# Fitting a minibinder to an OmpH family protein

The binder covers a helical surface of an OmpH family outer membrane protein from a Deltaproteobacteria bacterium, where hydrophobic side chains lie among charged and polar ones. All structures and binding changes here are a computer model's predictions, not observations.

Target sequence: MKRYLSALITVMMFSTVFSLAHAADRTIVYLDSQRILIESAAGKEAYDKLELIKNEKQKEIDGMSQTLKMLGDEIAAKSPTMKESARQELELKYEQELRKYNRFVKDAQEDLRRSEITLIKPISEEVNVIIEEYGNKNAIDIILDRRDPGIIYTSRKLDITDAILDLFDKSHQGSKEGKK

Starting binder, 72 residues: SEREERSAELLAIAERMAREAAGNDPDDAEAQALIEALRQQSRLGAFLGGDPEDVFEIAKVQILLFRRRRRR

Computed backbone of the complex, before any changes:
Amino acid sequence: MKRYLSALITVMMFSTVFSLAHAADRTIVYLDSQRILIESAAGKEAYDKLELIKNEKQKEIDGMSQTLKMLGDEIAAKSPTMKESARQELELKYEQELRKYNRFVKDAQEDLRRSEITLIKPISEEVNVIIEEYGNKNAIDIILDRRDPGIIYTSRKLDITDAILDLFDKSHQGSKEGKK
Amino acid sequence: SEREERSAELLAIAERMAREAAGNDPDDAEAQALIEALRQQSRLGAFLGGDPEDVFEIAKVQILLFRRRRRR
Repeated sequence: MKRYLSALITVMMFSTVFSLAHAADRTIVYLDSQRILIESAAGKEAYDKLELIKNEKQKEIDGMSQTLKMLGDEIAAKSPTMKESARQELELKYEQELRKYNRFVKDAQEDLRRSEITLIKPISEEVNVIIEEYGNKNAIDIILDRRDPGIIYTSRKLDITDAILDLFDKSHQGSKEGKK
Repeated sequence: SEREERSAELLAIAERMAREAAGNDPDDAEAQALIEALRQQSRLGAFLGGDPEDVFEIAKVQILLFRRRRRR
């Protein structure tokens, strides 16, 4: 009786331990990198600055477009009755304004591209550092980006976006105050 | 969006008009420079959220002046 009971307890304990050892898991979580950029304090500030630059460029293009539209309408309306010398002068003026417009278009496209890189790249680099530190601290094996087109399904329980957002906002706020 | 689709439609029309003004010569360097300028104008206008009709009106006058230079 004693030997059977002791063997039964040993078998049950071994089975329990073996079941726990079979549950050795890899920790995989995910985040939404676009949410971190858009909803973070630093991200909101950067996108606000970019929007101001876009608005300034829009004001410049609207002014040049209005000038070109007025000159183009004048050419179209007056061309049948206009002296050749007057028409040539008006077309020369249009071409001068068009050169300014085309140069501005080219320069604005490059300036907006550089501005976006200058404003966003440092944020992404800072967020990546925070993500790595979070993964190491919490013994996470893999962190996936929800924006990755290879991801079909994720559990909501594995979403660390809000945790990374909170850490990034705290880290960035402390750095900003220290710099002042 | 409807604005982006309209912008693409108007750009395609402007590009066709520019090619026709150059006699549909695919090796015409001045026509290719004009088409690239029209694309850049359309791209900036779409990015800024401007009215695609305004960009197209400027494109039409550019093509008109291009035709006049070629006839001389």

The binder's second helix lies along target V105, A108 and L112, while its third runs from target L68 and Y101 toward E91. Each step mutates the template, meaning the best design so far, and is compared with it. Mutated positions always belong to the binder.

## Step 1: L to I at position 65, R to Q at 72

Is this a gain-of-affinity pair? Yes, predicted affinity improves, and the variant becomes the template.

On helix 3, I65 keeps leucine's contact with target E91 but loses Y94. In the tail, Q72 hydrogen-bonds to target E84, where arginine had no steady partner. Binder V61 also gains target G72, while binder Q40 and Q41 lose contacts, so the cause is hard to assign.

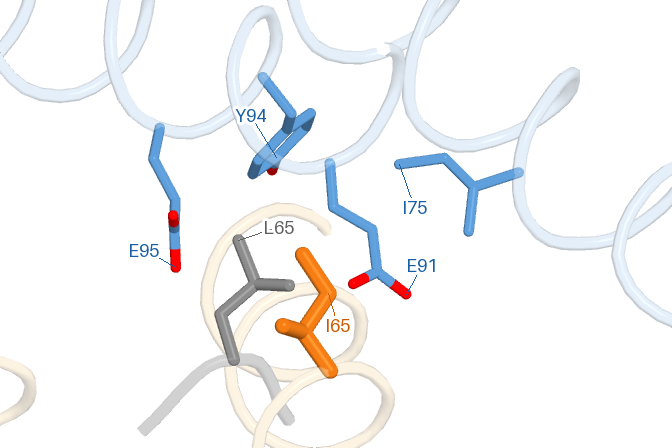
L to I at position 65 near target E91 and Y94, with the old side chain gray, the new one orange and target residues blue. The close-ups each come from a single predicted structure, whose polar contacts are dashed; only those that persist from model to model count as bonds in the text.

## Step 2: L to M at position 44, I to V at 58, R to Y at 69

Is this variant likely to gain or lose affinity? It is likely to lose a great deal, so the template stays.

On helix 2, M44 adds target K106 and Q109 to leucine's V105 contact. On helix 3, the shorter V58 keeps target L98 but loses L68 and Y101, and Y69 gives up salt bridges to target E91 and E95. Either helix 3 mutation could be responsible.

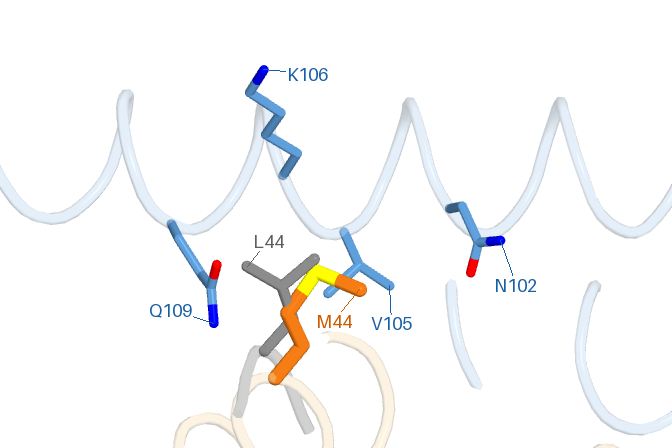
L to M at position 44, beside target V105, K106 and Q109.

## Step 3: L to V at position 44, L to W at 48, R to K at 68

What's the likely effect? Probably no real change in binding, and the template is kept.

V44 still touches target V105. Where L48 met only target I61, tryptophan also reaches K54, K57, A108 and Q109 and hydrogen-bonds to the V105 backbone. K68 loses arginine's salt bridges to target E84 and E91, so gains and losses may cancel.

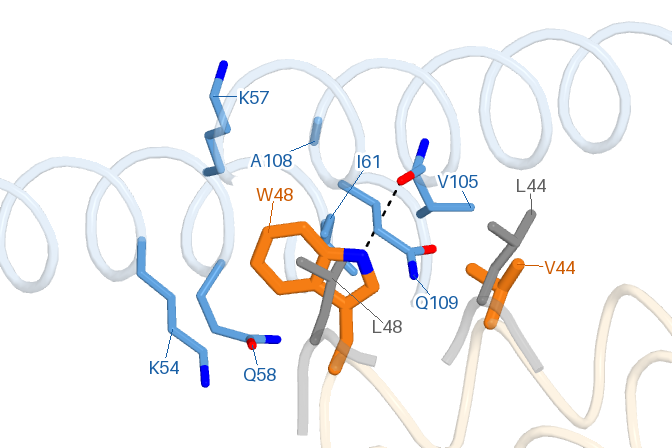
L to W at position 48 and L to V at 44, with target I61, V105 and A108.

## Step 4: L to F at position 48, R to W at 68

Would this pair improve on the template? No, the predicted change is lateral, and neither mutation is kept.

F48 spreads across much the same target patch as tryptophan. W68 trades the salt bridges for packing against target I75 and R87. Position 48 seems to have room for a ring, though again the extra contact brings no net gain.

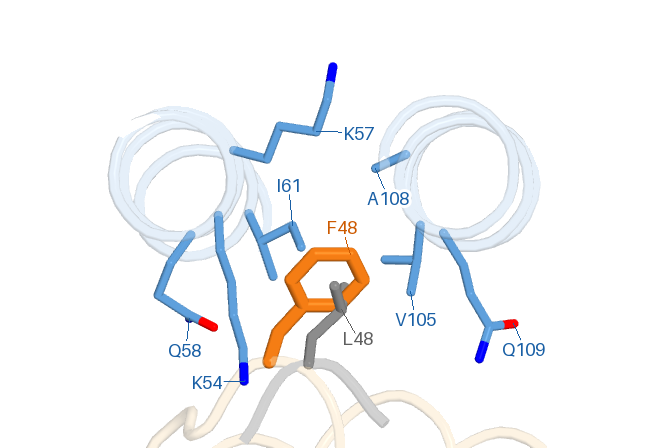
L to F at position 48, with target K54, I61 and V105.

## Step 5: Q to M at position 41, R to K at 69

Do these mutations raise affinity? No, predicted affinity holds, as does the template.

M41 cannot make glutamine's hydrogen bond to target N102 and only grazes the surface, suggesting that bond is dispensable. K69 preserves the positive charge and the salt bridge to target E95, losing the one to E91.

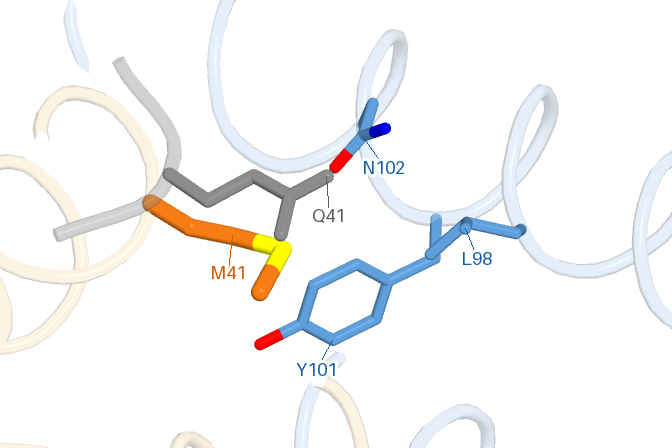
Q to M at position 41, near target Y101 and N102.

## Step 6: L to M at position 44, F to Y at 47, R to E at 69

Should we expect a gain or a loss? Likely neither, so the template stands.

M44 extends from target V105 to N102 and K106. Y47 keeps target Q109 but loses L112. E69 replaces two salt bridges with a negative charge near target E95. That should be unfavorable, so the bridges appear not to be essential.

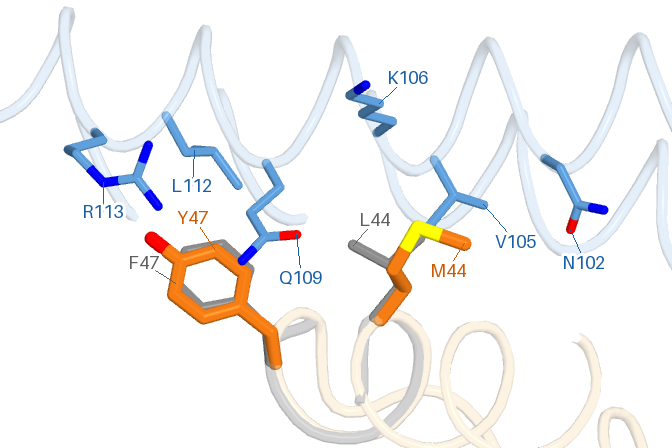
L to M at position 44 and F to Y at 47, with target V105, Q109 and L112.

## Step 7: L to F at position 44, V to Y at 61, R to N at 69

How is binding likely to respond? A large loss is predicted, and the variant is dropped.

The model cannot place this binder reliably, so its contacts offer no explanation. In the template, binder V61 sits against target G72 and Y94. A helix packed against glycine leaves little room, and tyrosine may not fit, but the other two mutations could contribute.

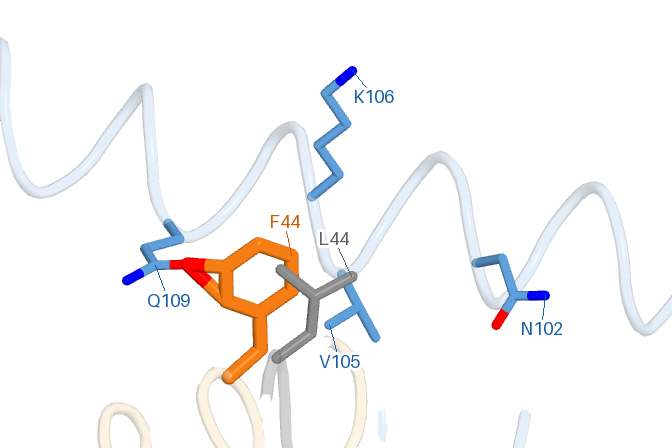
L to F at position 44, with target N102, V105 and Q109.

## Step 8: L to F at position 44, R to V at 68, R to Q at 69

Would switching to this variant be an improvement? No, it is a large predicted setback, and the template remains.

F44 packs against target V105, K106 and Q109. V68 retains only target R87, and Q69 scarcely reaches E91 or E95. Both arginines lose their salt bridges at once, which may cost more than losing either set alone.

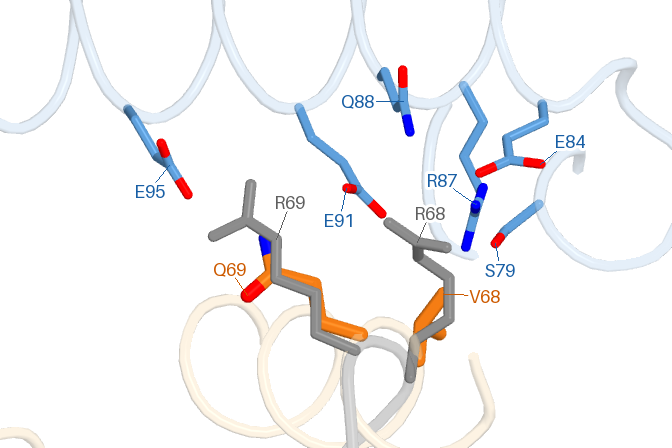
R to V at position 68 and R to Q at 69, with target R87, E91 and E95.

## Step 9: Q to L at position 41, L to F at 44

Does this pair gain affinity? No, computed affinity is about the same, and the template is unchanged.

L41 exchanges the hydrogen bond to target N102 for packing on Y101, while F44 covers target N102, V105 and Q109. Since phenylalanine is tolerated here, the other mutations are likelier causes in steps 7 and 8.

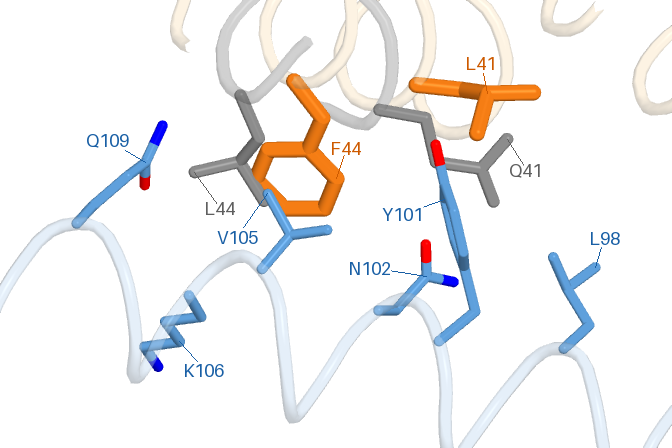
L to F at position 44 and Q to L at 41, with target Y101 and V105.

## Step 10: Q to R at position 32, G to L at 50, R to N at 68

Is affinity likely to rise or fall? It is likely to rise, and this variant becomes the template.

Position 32 has no steady target contact before or after. In the loop between helices 2 and 3, G50 only brushed target Q58, whereas L50 packs on target I61, a natural hydrophobic partner. Binder L48 also gains a backbone hydrogen bond to target Q58. N68 replaces salt bridges with hydrogen bonds to target S79 and E91. This step alone cannot separate these effects.

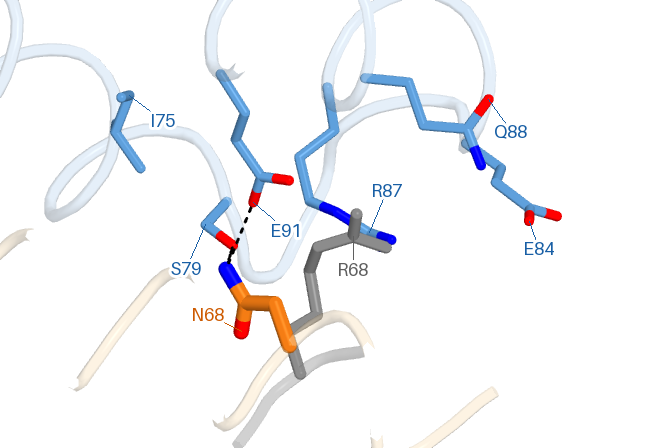
R to N at position 68, with target S79, R87 and E91.

## Step 11: I to L at position 65, N to R at 68, Q to R at 72

What should these mutations do to binding? Probably little, and the template stays.

All three restore starting residues. L65 loses target E95, R68 regains salt bridges to target E84 and E91, and R72 lets go of E84. Because R32 and L50 remain, the result points toward L50, the one touching the target, as the source of step 10's gain.

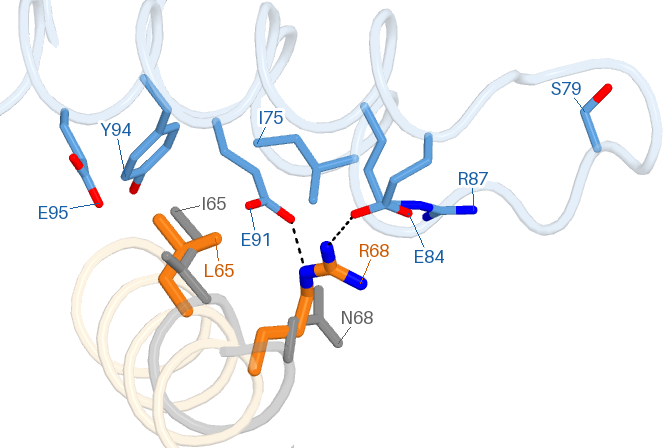
N to R at position 68 and I to L at 65, with target E84, E91 and Y94.

## Step 12: V to I at position 61, L to V at 64, Q to N at 72

Would this variant make a better template? No, it is predicted to be a sideways move.

Binder I61 keeps valine's contacts with target G72 and Y94, so one extra carbon seems to fit. The shorter V64 and N72 lose their packing on target A76 and E84 respectively, at little apparent cost.

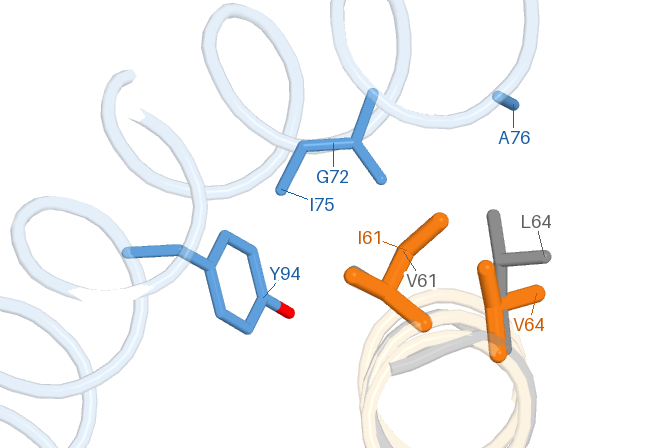
V to I at position 61 and L to V at 64, with target G72, A76 and Y94.

## Step 13: D to K at position 54, I to V at 63

Do these mutations strengthen binding? No, modelled affinity is unchanged, and neither is kept.

On helix 3, K54 turns a like-charge pairing with target D62 into a salt bridge, while position 63 stays off the interface. Water may screen this charge pair enough that it matters little.

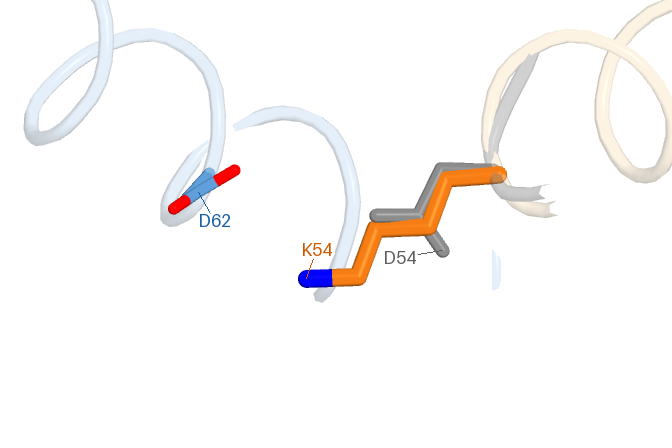
D to K at position 54, beside target D62.

## Step 14: E to G at position 30, I to V at 63

Is a gain or a loss more likely? Neither; affinity probably holds, and the template carries on.

Neither position has a steady target contact before or after. Glycine can destabilize a helix, but no penalty shows for placing it in helix 2.

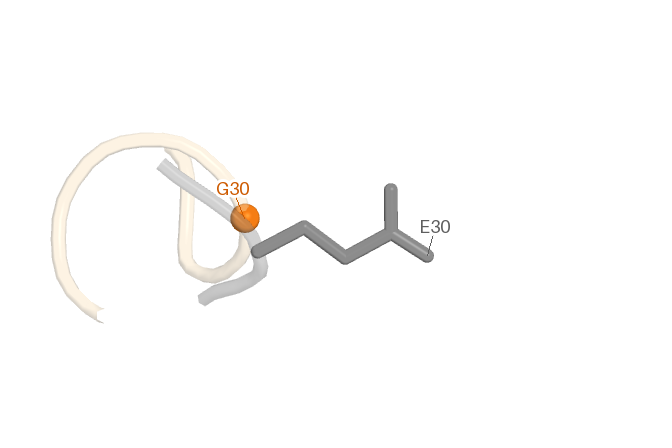
E to G at position 30, with no target residue close enough to draw.

## Step 15: S to Y at position 7, I to M at 65, N to R at 68

What effect is expected? No real change in predicted binding, so the template is retained.

Position 7, on helix 1, stays clear of the target. M65 covers target E91, Y94 and E95 as isoleucine does. R68 swaps hydrogen bonds for salt bridges to target E84 and E91, again suggesting that either chemistry serves.

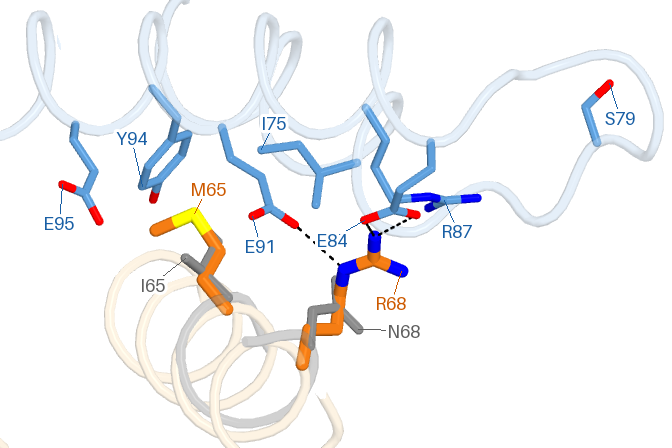
I to M at position 65 and N to R at 68, with target E84, E91 and Y94.

## Step 16: L to T at position 48, I to L at 65, R to F at 69

Would adopting these mutations help? No, the model predicts a major setback, and they are discarded.

No reliable bound structure emerges. In the template, L48 packs on target V105 and A108, and R69 pairs with target E95. With L65 tolerated in step 11, suspicion falls on the small, polar T48 or the uncharged F69.

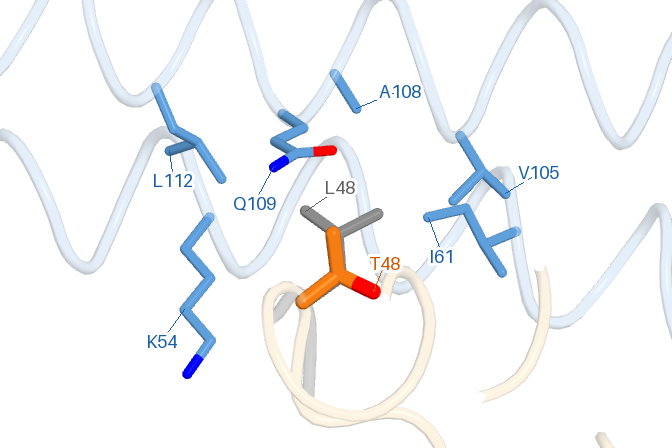
L to T at position 48, with target I61, V105 and A108.

## Step 17: L to S at position 48, I to K at 65, N to H at 68

Is this a gain-of-affinity combination? No, predicted affinity falls sharply, and the template stays.

S48 hydrogen-bonds to target Y101 but loses A108. K65 forms a salt bridge with target E95 but leaves E91 and Y94, and H68 hydrogen-bonds to target R87 and E91. Binder F47 and L50 also lose target L112 and I61. The new polar bonds apparently cannot replace the hydrophobic packing.

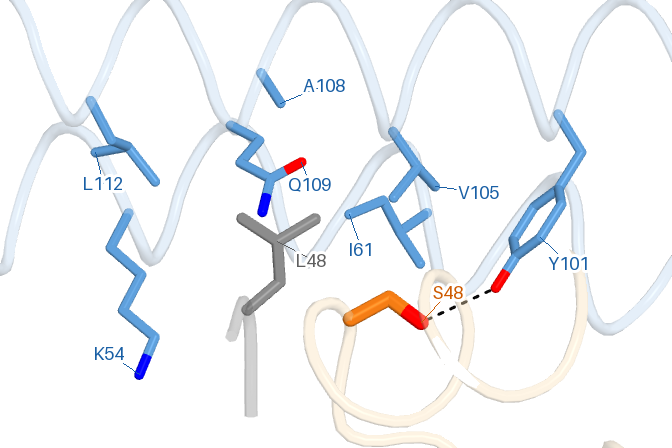
L to S at position 48, with target Y101, V105 and A108.

## Step 18: L to G at position 50, I to M at 65, Q to R at 72

Is this variant likely to gain or lose affinity? It is likely to lose, so the template is kept.

G50 gives up target I61, and binder L48 loses its backbone bond to target Q58 and its packing on A108. M65 keeps isoleucine's contacts, and R72 gains a salt bridge to target E84. Both were tolerated in earlier combinations, so losing L50 is the likeliest cause.

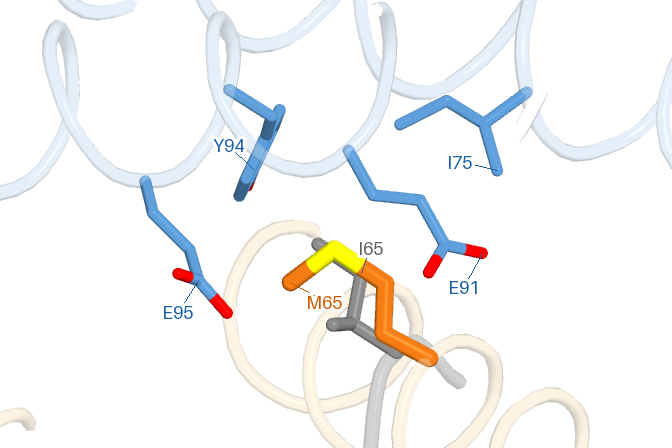
I to M at position 65, with target E91, Y94 and E95.

## The resulting design

The best design comes from step 10 and is predicted, with a confidently modelled interface, to bind far better than the start. It carries I65 and Q72 from step 1, plus R32, L50 and N68.

Final binder: SEREERSAELLAIAERMAREAAGNDPDDAEARALIEALRQQSRLGAFLGLDPEDVFEIAKVQILIFRNRRRQ

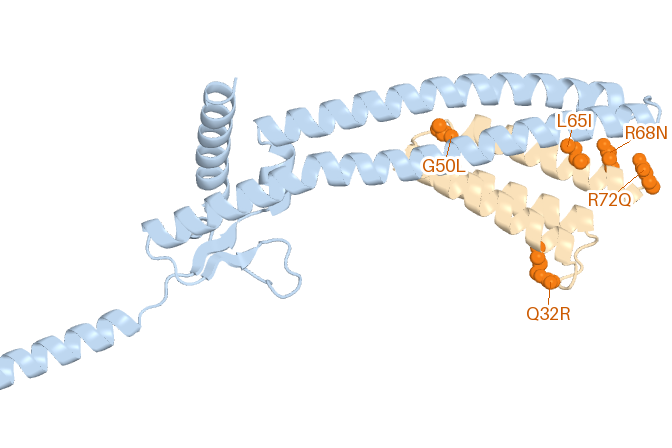
The final complex, with the target pale blue, the binder pale orange and side chains that differ from the start as orange spheres.

## What this target wants

The predictions favor hydrophobic packing along two helices and the loop between them, although no mutation was tested alone. The best-supported addition is binder L50 against target I61. Binder positions 44 and 48, near target V105, accept several hydrophobic side chains, with no evident reward for extra bulk. The predictions also favor keeping binder I58 against target L68 and Y101, V or I at 61 against target G72, and I, L or M at 65 beside target E91 and Y94.

Near the target's glutamates, N or R serves at binder position 68. At 69, R is the cautious choice: K and even E are tolerated, while every uncharged replacement appears in a variant with a large predicted loss.

The predictions argue against small polar residues at binder position 48, glycine at 50, tyrosine at 61 and lysine at 65, and against trading hydrophobic packing for an extra salt bridge.